Scientist: The target is the 50S ribosomal protein L24, chloroplastic, from Blastocystis.

Target sequence: MMSSPLSEALKNKYNVNAMPIVKGDKVKILRGSYKGKEGKVTEVYRKKWVIHVEGINRDKVNGSSAKVGIDASKVEIIELKLSKDRKAILDRKSRAAGEKYTEKEVANLD

Starting binder: SEELRRFKREVKRELEEKFAELRGLGAKKIVIVVMTYEDDDGNIWLEVFINVDGPYIELEFNIAKYRGYDELREDALRRGNNFYRFMVRKLQQ

Backbone model:
């Protein structure tokens, strides 16, 4: 399973340490030549364990650009692409979810 | 955008300052996350997540329904403050 760690904010919100990375997630590069750069994942190559990130390219000698393969272990997910299926995965993985309150329950102050 | 990122940081900071007062009532772990996401229909949402020692709320805002960030900030802080007052009462029990 090709997973990347969640940012600290997302870990705290969902009580989940890592998620399988998918096209559309926004990541921050933690290691390597592109450390500190952020972007949306444009491709996931599970066989090679690399991703392509929007705006991260390497210029070739012939003047063209090529996408850089970035190791999923060297990024963190800072924004999740949320679909119905991914929300279900997050709910299933979360073990220490607190007690959720609705705004109706909170707003009964009147 | 840079304006949106600044907006999210400001809302988070203001809510963190307000909710820190709950530590005087015994709160230990306060988690506030301000994030955006796109739904399946292409709408951009702001979510404000607030958790105080377990009890939590998720506030959702369809950004397109607001005239600008000033109006959105005001509503986010108002709705966040409702949860703050709720938690004050809960912690005083």
């Amino acid at each position: 399973m090709m997973s990347s760690p969640l940012s600290e904010a997302l870990k705290n919100k969902y009580n989940v340490n890592a998620m399988p990375i998918v096209k559309g997630d926004k990541v921050k590069i933690l290691r390597g030549s592109y450390k500190g750069k952020e972007g949306k994942v444009t491709e996931v190559y599970r066989k090679k364990w690399v991703i392509h990130v929007e705006g991260i390219n390497r210029d070739k000698v012939n003047g063209s650009s090529a996408k850089v393969g970035i190791d999923a272990s060297k990024v963190e997910i800072i924004e999740l692409k949320l679909s119905k299926d991914r929300k279900a995965i997050l709910d299933r993985k979360s073990r220490a979810a607190g007690e959720k309150y609705t705004e109706k329950e909170v707003a009964n102050l009147d | 955008s840079e304006e949106l990122r600044r907006f999210k940081r400001e809302v988070k900071r203001e809510l963190e300052e307000k909710f820190a007062e709950l530590r005087g009532l015994g709160a230990k772990k306060i988690v506030i996350v301000v994030m955006t996401y796109e739904d399946d229909d292409g709408n951009i949402w702001l979510e404000v997540f607030i958790n105080v020692d377990g009890p939590y709320i998720e506030l959702e805002f369809n950004i397109a329904k607001y005239r600008g960030y000033d109006e959105l900030r005001e509503d986010a802080l108002r709705r966040g403050n409702n949860f703050y007052r709720f938690m004050v009462r809960k912690l005083q029990q």

All structures and binding effects here come from computation rather than measurement.

What happens with glutamate in place of the binder's Arg5 and glutamine in place of Met35?

Colleague: Predicted affinity rises sharply, and this mutant becomes the parent. On the first strand, Met35 rests against target Lys13, whereas glutamine hydrogen-bonds to target Tyr14 and meets Leu82. Its amide may suit that partly polar spot. On the first helix, Arg5 has no steady partner, and glutamate sits near the like-charged target Glu79. Neither swap can be credited separately.

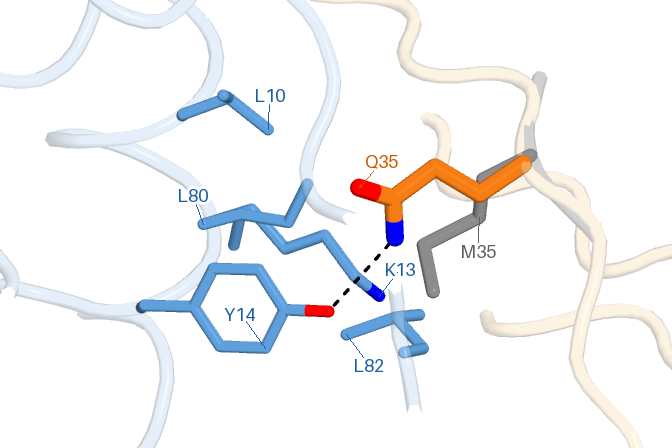
Glutamine in place of Met35 near target Lys13, Tyr14 and Leu82, with the old binder overlaid on the new pose, the old side chain gray, the new orange and target residues blue. Only one of the repeated predictions is pictured each time, with dashes for its possible hydrogen bonds; the discussion ignores those that don't recur across predictions.

Scientist: What about leucine in place of Glu47 and alanine in place of Pro55?

Colleague: That is predicted to diminish binding, so the parent stays. Glu47, on the second strand, forms salt bridges with target Lys13 and Lys87, while uncharged leucine finds no lasting contact. That seems the likelier cost, since proline and alanine at 55, on the third strand, both touch target Tyr101.

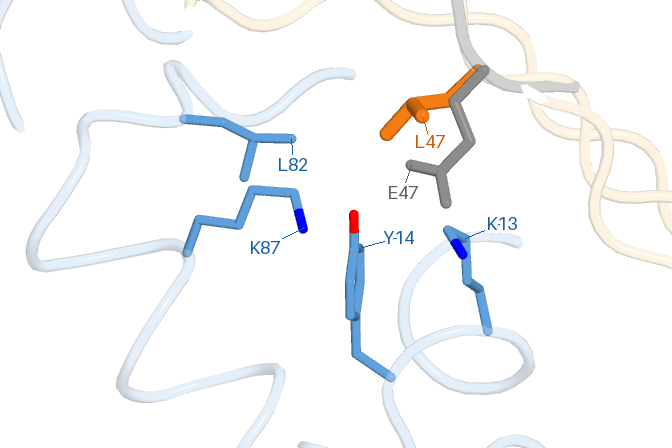
Leucine in place of Glu47, with target Lys13, Tyr14, Leu82 and Lys87.

Scientist: And alanine in place of Pro55 with histidine in place of Thr36?

Colleague: Predicted affinity rises, and both swaps carry forward. The contacts don't explain why. Position 36, on the first strand, only grazes target Leu82 either way, alanine still meets target Tyr101, and binder Asn51 loses a hydrogen bond to the backbone of target Ala97.

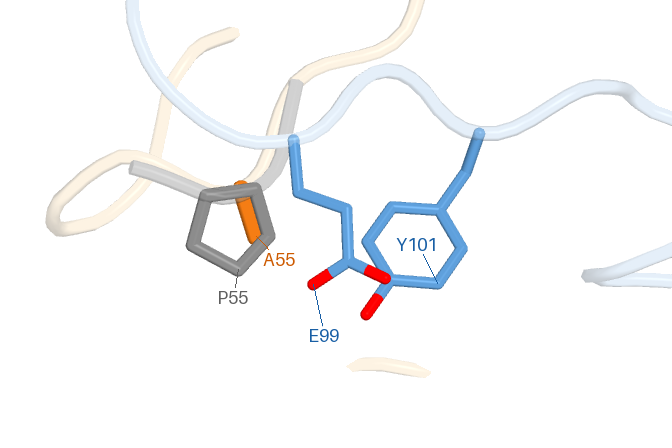
Alanine in place of Pro55, with target Glu99 and Tyr101.

Scientist: How about glutamine in place of Tyr56 and valine in place of Ile57?

Colleague: Predicted affinity falls steeply, and neither is kept. Tyr56, on the third strand, lies across target Gly98, Glu99 and Lys100 while its backbone hydrogen-bonds to those of Glu99 and Tyr101. Glutamine preserves the backbone bonds but covers only Lys100. The shorter valine loosens Ile57's contact with target Glu103. Both swaps may leave too little surface buried.

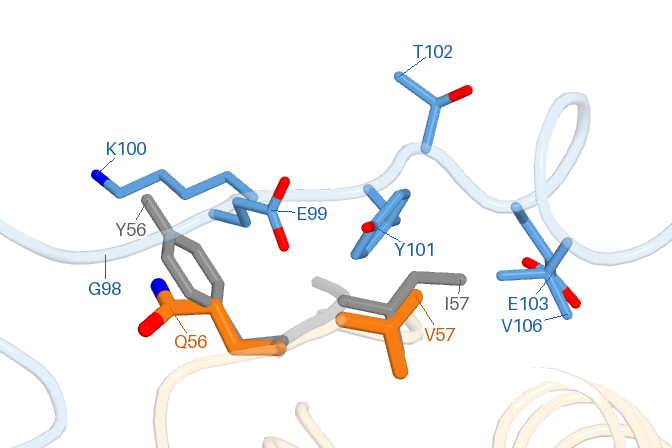
Glutamine in place of Tyr56 and valine in place of Ile57, with target Gly98 through Glu103 and Val106.

Scientist: What comes of leucine in place of Val31 and glutamine in place of Asp40?

Colleague: A large fall in predicted affinity, so the parent stands. Asp40, in a loop, forms a salt bridge with target Lys84 that neutral glutamine loses. Leucine, on the first strand, retains valine's contacts with target Ala9 and Asn12, but binder Val33 and Asn51 lose theirs with those residues, suggesting a disturbed local fit.

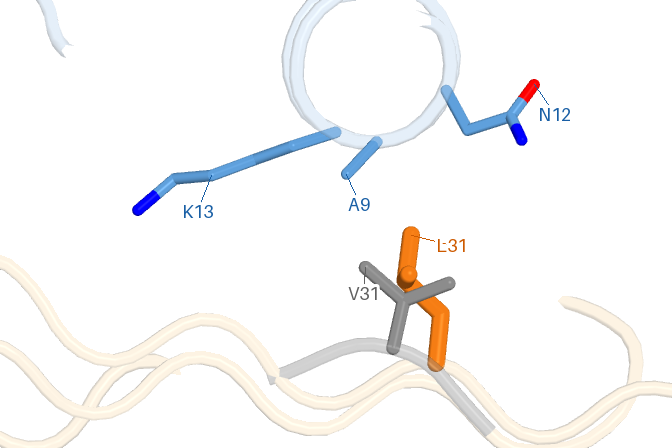
Leucine in place of Val31, with target Ala9, Asn12 and Lys13.

Scientist: Suppose it's lysine in place of Val31 and isoleucine in place of Tyr56?

Colleague: The pair is predicted to diminish binding greatly and is dropped. The parent's Val31 touches target Ala9 and Asn12, and its Tyr56 lines the target loop around Glu99. This mutant cannot be placed reliably, so its contacts are unknown. The added charge or the missing ring could be responsible.

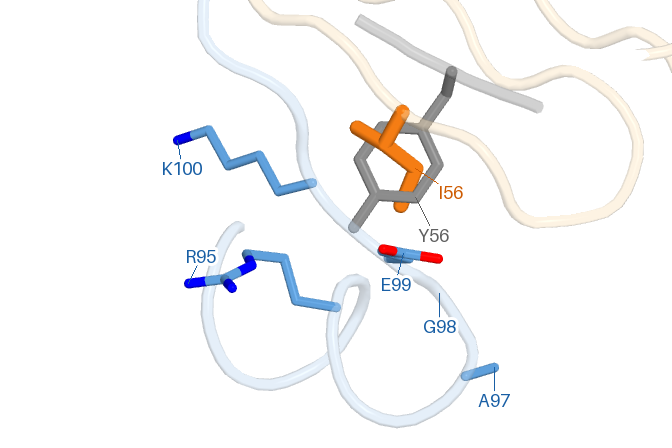
Isoleucine in place of Tyr56, with target Arg95 and Ala97 through Lys100.

Scientist: What about leucine in place of both Phe49 and Phe83?

Colleague: Predicted affinity falls far below the parent's, so both rings stay. Phe49, on the second strand, leans against target Asn12 and Lys13, and Phe83, on the second helix, against target Val106. Smaller leucines may underfill those spaces, but the mutant's position is too uncertain to tell.

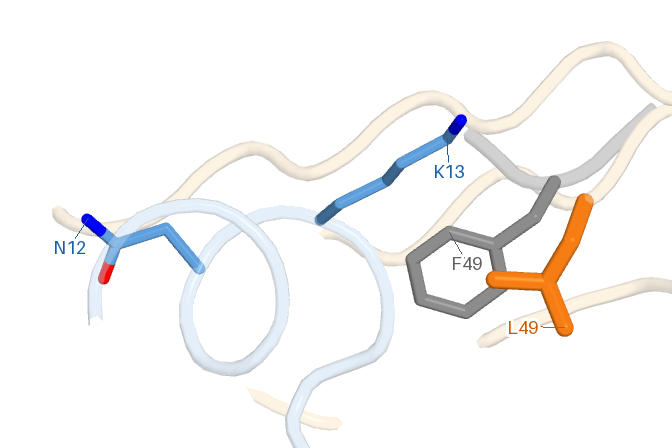
Leucine in place of Phe49, with target Asn12 and Lys13.

Scientist: And tryptophan in place of Phe49 with threonine in place of Arg79?

Colleague: This mutant is predicted to diminish binding and is set aside. Tryptophan meets target Asn12 and Lys13 as phenylalanine does. On the second helix, however, short, neutral threonine cannot reproduce Arg79's salt bridge to target Glu103, a plausible cost. Binder Asn51 also loses its hydrogen bond to target Asn12.

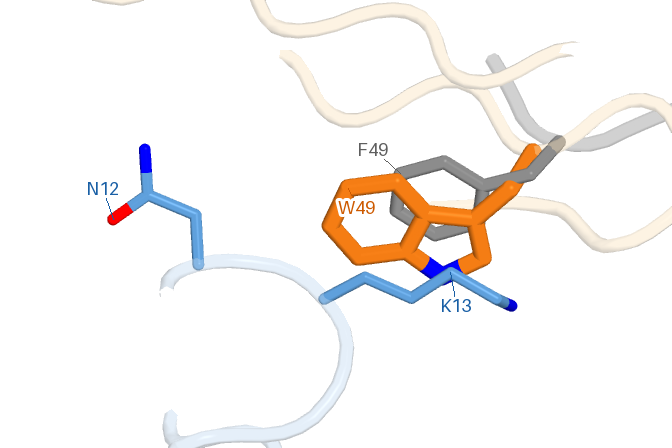
Tryptophan in place of Phe49, with target Asn12 and Lys13.

Scientist: How do valine in place of Ala55 and glutamine in place of Glu58 fare?

Colleague: Predicted affinity falls sharply, leaving the parent unchanged. Valine keeps alanine's contact with target Tyr101. Further along the third strand, Glu58 lies against target Lys100 and pairs with its charge, while glutamine hydrogen-bonds to target Lys13 instead. That may be a poor trade between two lysines, though valine's bulk could also matter.

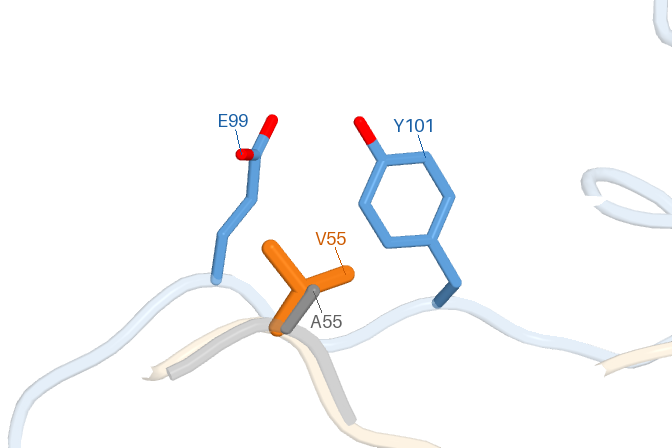
Valine in place of Ala55, with target Glu99 and Tyr101.

Scientist: What of tryptophan in place of Asp40 and glycine in place of Tyr56?

Colleague: They are predicted to diminish binding severely, and neither survives. No trustworthy arrangement of the complex emerges. By inference, tryptophan cannot supply Asp40's salt bridge to target Lys84, and glycine has no side chain to lay across target Gly98 through Lys100.

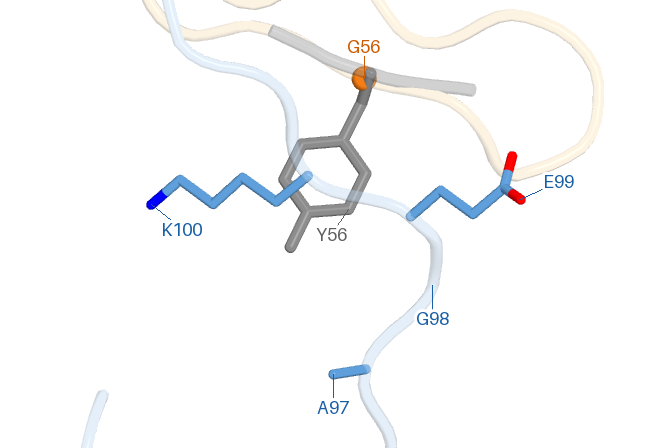
Glycine in place of Tyr56, with target Ala97 through Lys100.

Scientist: And asparagine in place of Glu47 with arginine in place of Ile57?

Colleague: Predicted affinity falls a long way, so the parent remains. Where isoleucine touches target Glu103, arginine forms a salt bridge, also hydrogen-bonding to the target's Tyr101 backbone and reaching Thr102 and Val106. But asparagine reduces Glu47's salt bridge with target Lys13 to a hydrogen bond, and binder Leu59 leaves target Glu103. Those losses, or the cost of burying arginine, may outweigh the gains.

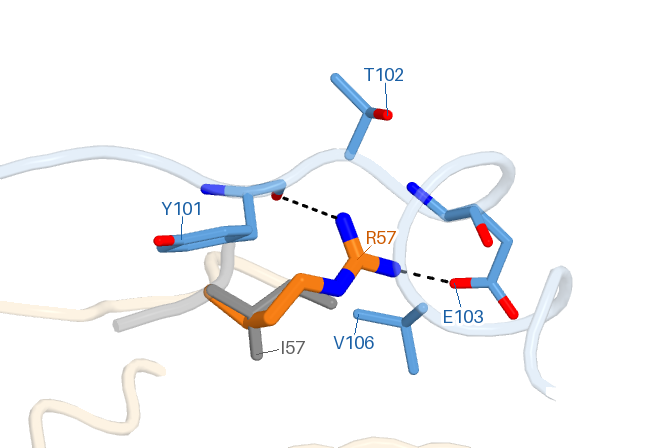
Arginine in place of Ile57, with target Tyr101, Thr102, Glu103 and Val106.

Scientist: What follows from leucine in place of Gly54 and glutamate in place of Lys90?

Colleague: A steep fall in predicted affinity, and both are discarded. Lys90, on the second helix, hydrogen-bonds to target Tyr101, whereas glutamate has no stable partner. Leucine keeps Gly54's backbone bond to target Glu99, though it might strain a binder loop suited to flexible glycine.

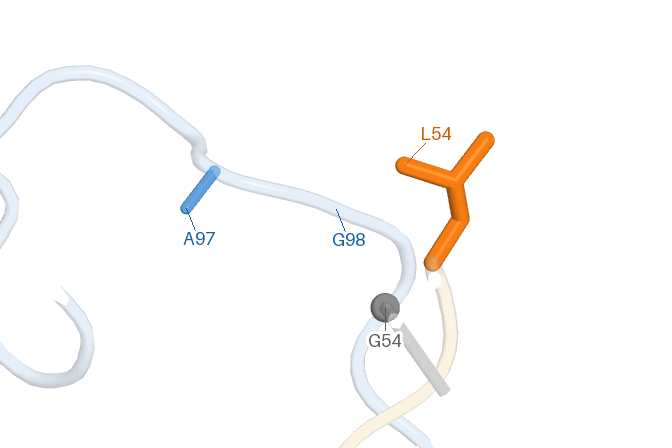
Leucine in place of Gly54, with target Ala97 and Gly98.

Scientist: How about aspartate in place of Glu5 and glutamate in place of Asp40?

Colleague: Together they are predicted to boost binding, making this the parent. Each keeps its charge but changes its reach. Asp5 gains a salt bridge to target Lys40 while remaining near target Glu79. Glu40 gives up the bridge to target Lys84 and only brushes it, and binder Glu58 gains one to target Lys13. The new pairings may more than repay the lost one.

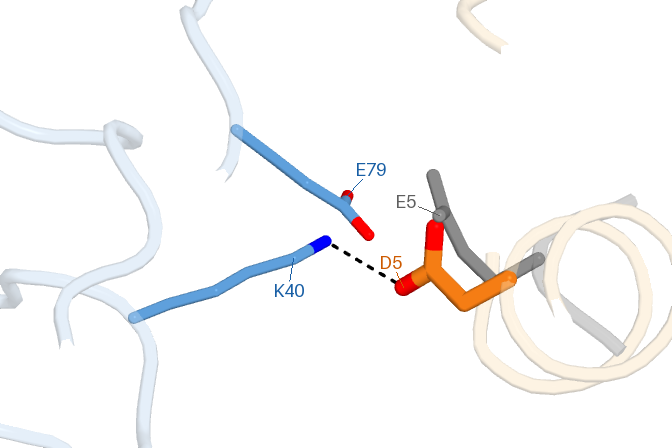
Aspartate in place of Glu5, with target Lys40 and Glu79.

Scientist: What happens with isoleucine in place of Tyr56 and methionine in place of Phe86?

Colleague: Predicted affinity falls heavily, and the parent holds. Tyr56 now spans target Ala96, Gly98, Glu99 and Lys100. Isoleucine keeps the backbone bonds but covers only Gly98 and Lys100, perhaps for want of a flat ring. On the second helix, methionine retains Phe86's contacts with target Tyr101, Val106 and Leu109, although binder Phe83 loses Val106.

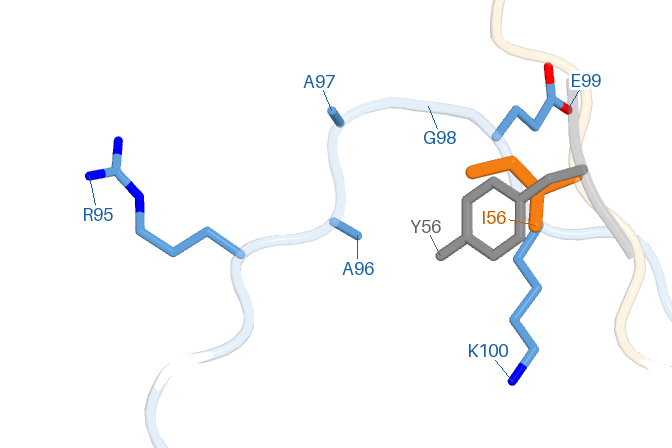
Isoleucine in place of Tyr56, with target Arg95 through Lys100.

Scientist: And valine in place of Glu38 with glutamate in place of Tyr56?

Colleague: That is predicted to diminish binding greatly, so neither carries forward. Glu38, on the first strand, only skims target Leu82 and Lys84, and valine makes no steady contact. Glu56 keeps the backbone bonds but rests only against target Lys100, and binder Phe49 loses target Ala96. Reduced coverage of the target loop again seems a likely cause.

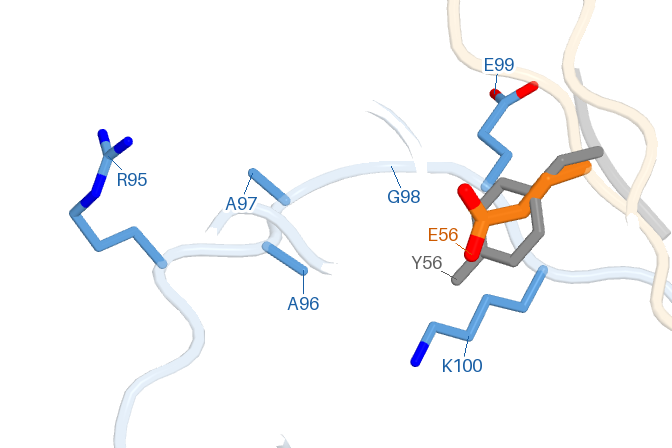
Glutamate in place of Tyr56, with target Arg95 through Lys100.

Scientist: What about asparagine in place of Val31 and tryptophan in place of Phe49?

Colleague: Predicted affinity falls, and the parent is retained. Asparagine keeps valine's contact with target Ala9 but not Asn12. Tryptophan stays against target Lys13 but trades Ala96 for Asn12, to which binder Asn51 no longer hydrogen-bonds. Both Trp49 mutants lose that bond, so the larger ring may crowd it.

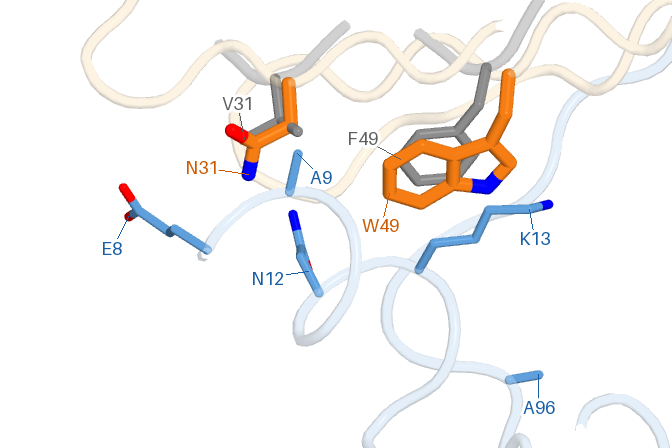
Tryptophan in place of Phe49 and asparagine in place of Val31, with target Ala9, Asn12, Lys13 and Ala96.

Scientist: Which design comes out best overall?

Colleague: The current parent, carrying Asp5, Gln35, His36, Glu40 and Ala55. Its predicted affinity is far above the starting binder's, and its interface is modelled with confidence.

Final binder: SEELDRFKREVKRELEEKFAELRGLGAKKIVIVVQHYEDEDGNIWLEVFINVDGAYIELEFNIAKYRGYDELREDALRRGNNFYRFMVRKLQQ

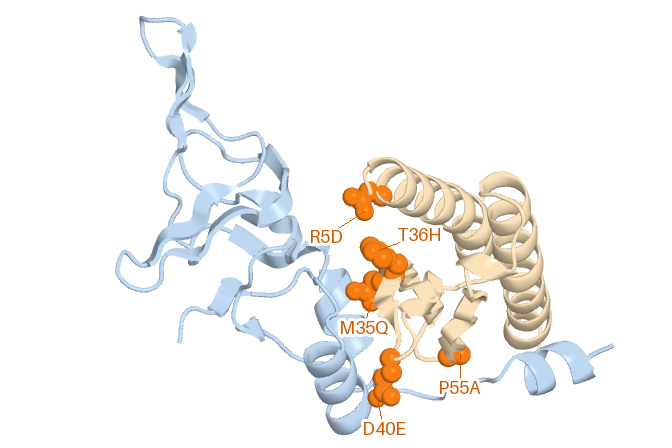
The whole final complex, with the target pale blue, the binder pale orange and side chains that differ from the start as orange spheres.

Scientist: So what does this target want from a binder?

Colleague: The swaps come in pairs, so individual preferences are inferences. The predictions favor a third strand whose backbone pairs with target Glu99 and Tyr101, with the ring of binder Tyr56 spread over that loop and small Gly54 and Ala55 beside it. They also favor nonpolar side chains against the target's helices: binder Val31 and Phe49 near target Ala9 through Lys13, and binder Ile57, Phe83 and Phe86 near target Glu103 through Leu109.

Around these, they favor acidic binder residues facing target lysines: Asp5 for Lys40, Glu47 for Lys13, and Glu58 for Lys13 and Lys100. Either acid is tolerated at binder position 40. Binder Gln35, Arg79 and Lys90 supply polar partners for target Tyr14, Glu103 and Tyr101, respectively.

The predictions argue against neutralizing those acids, resizing Phe49, making position 31 larger or polar, and above all replacing Tyr56. Every mutant lacking that ring falls sharply in predicted affinity, even when its backbone bonds survive.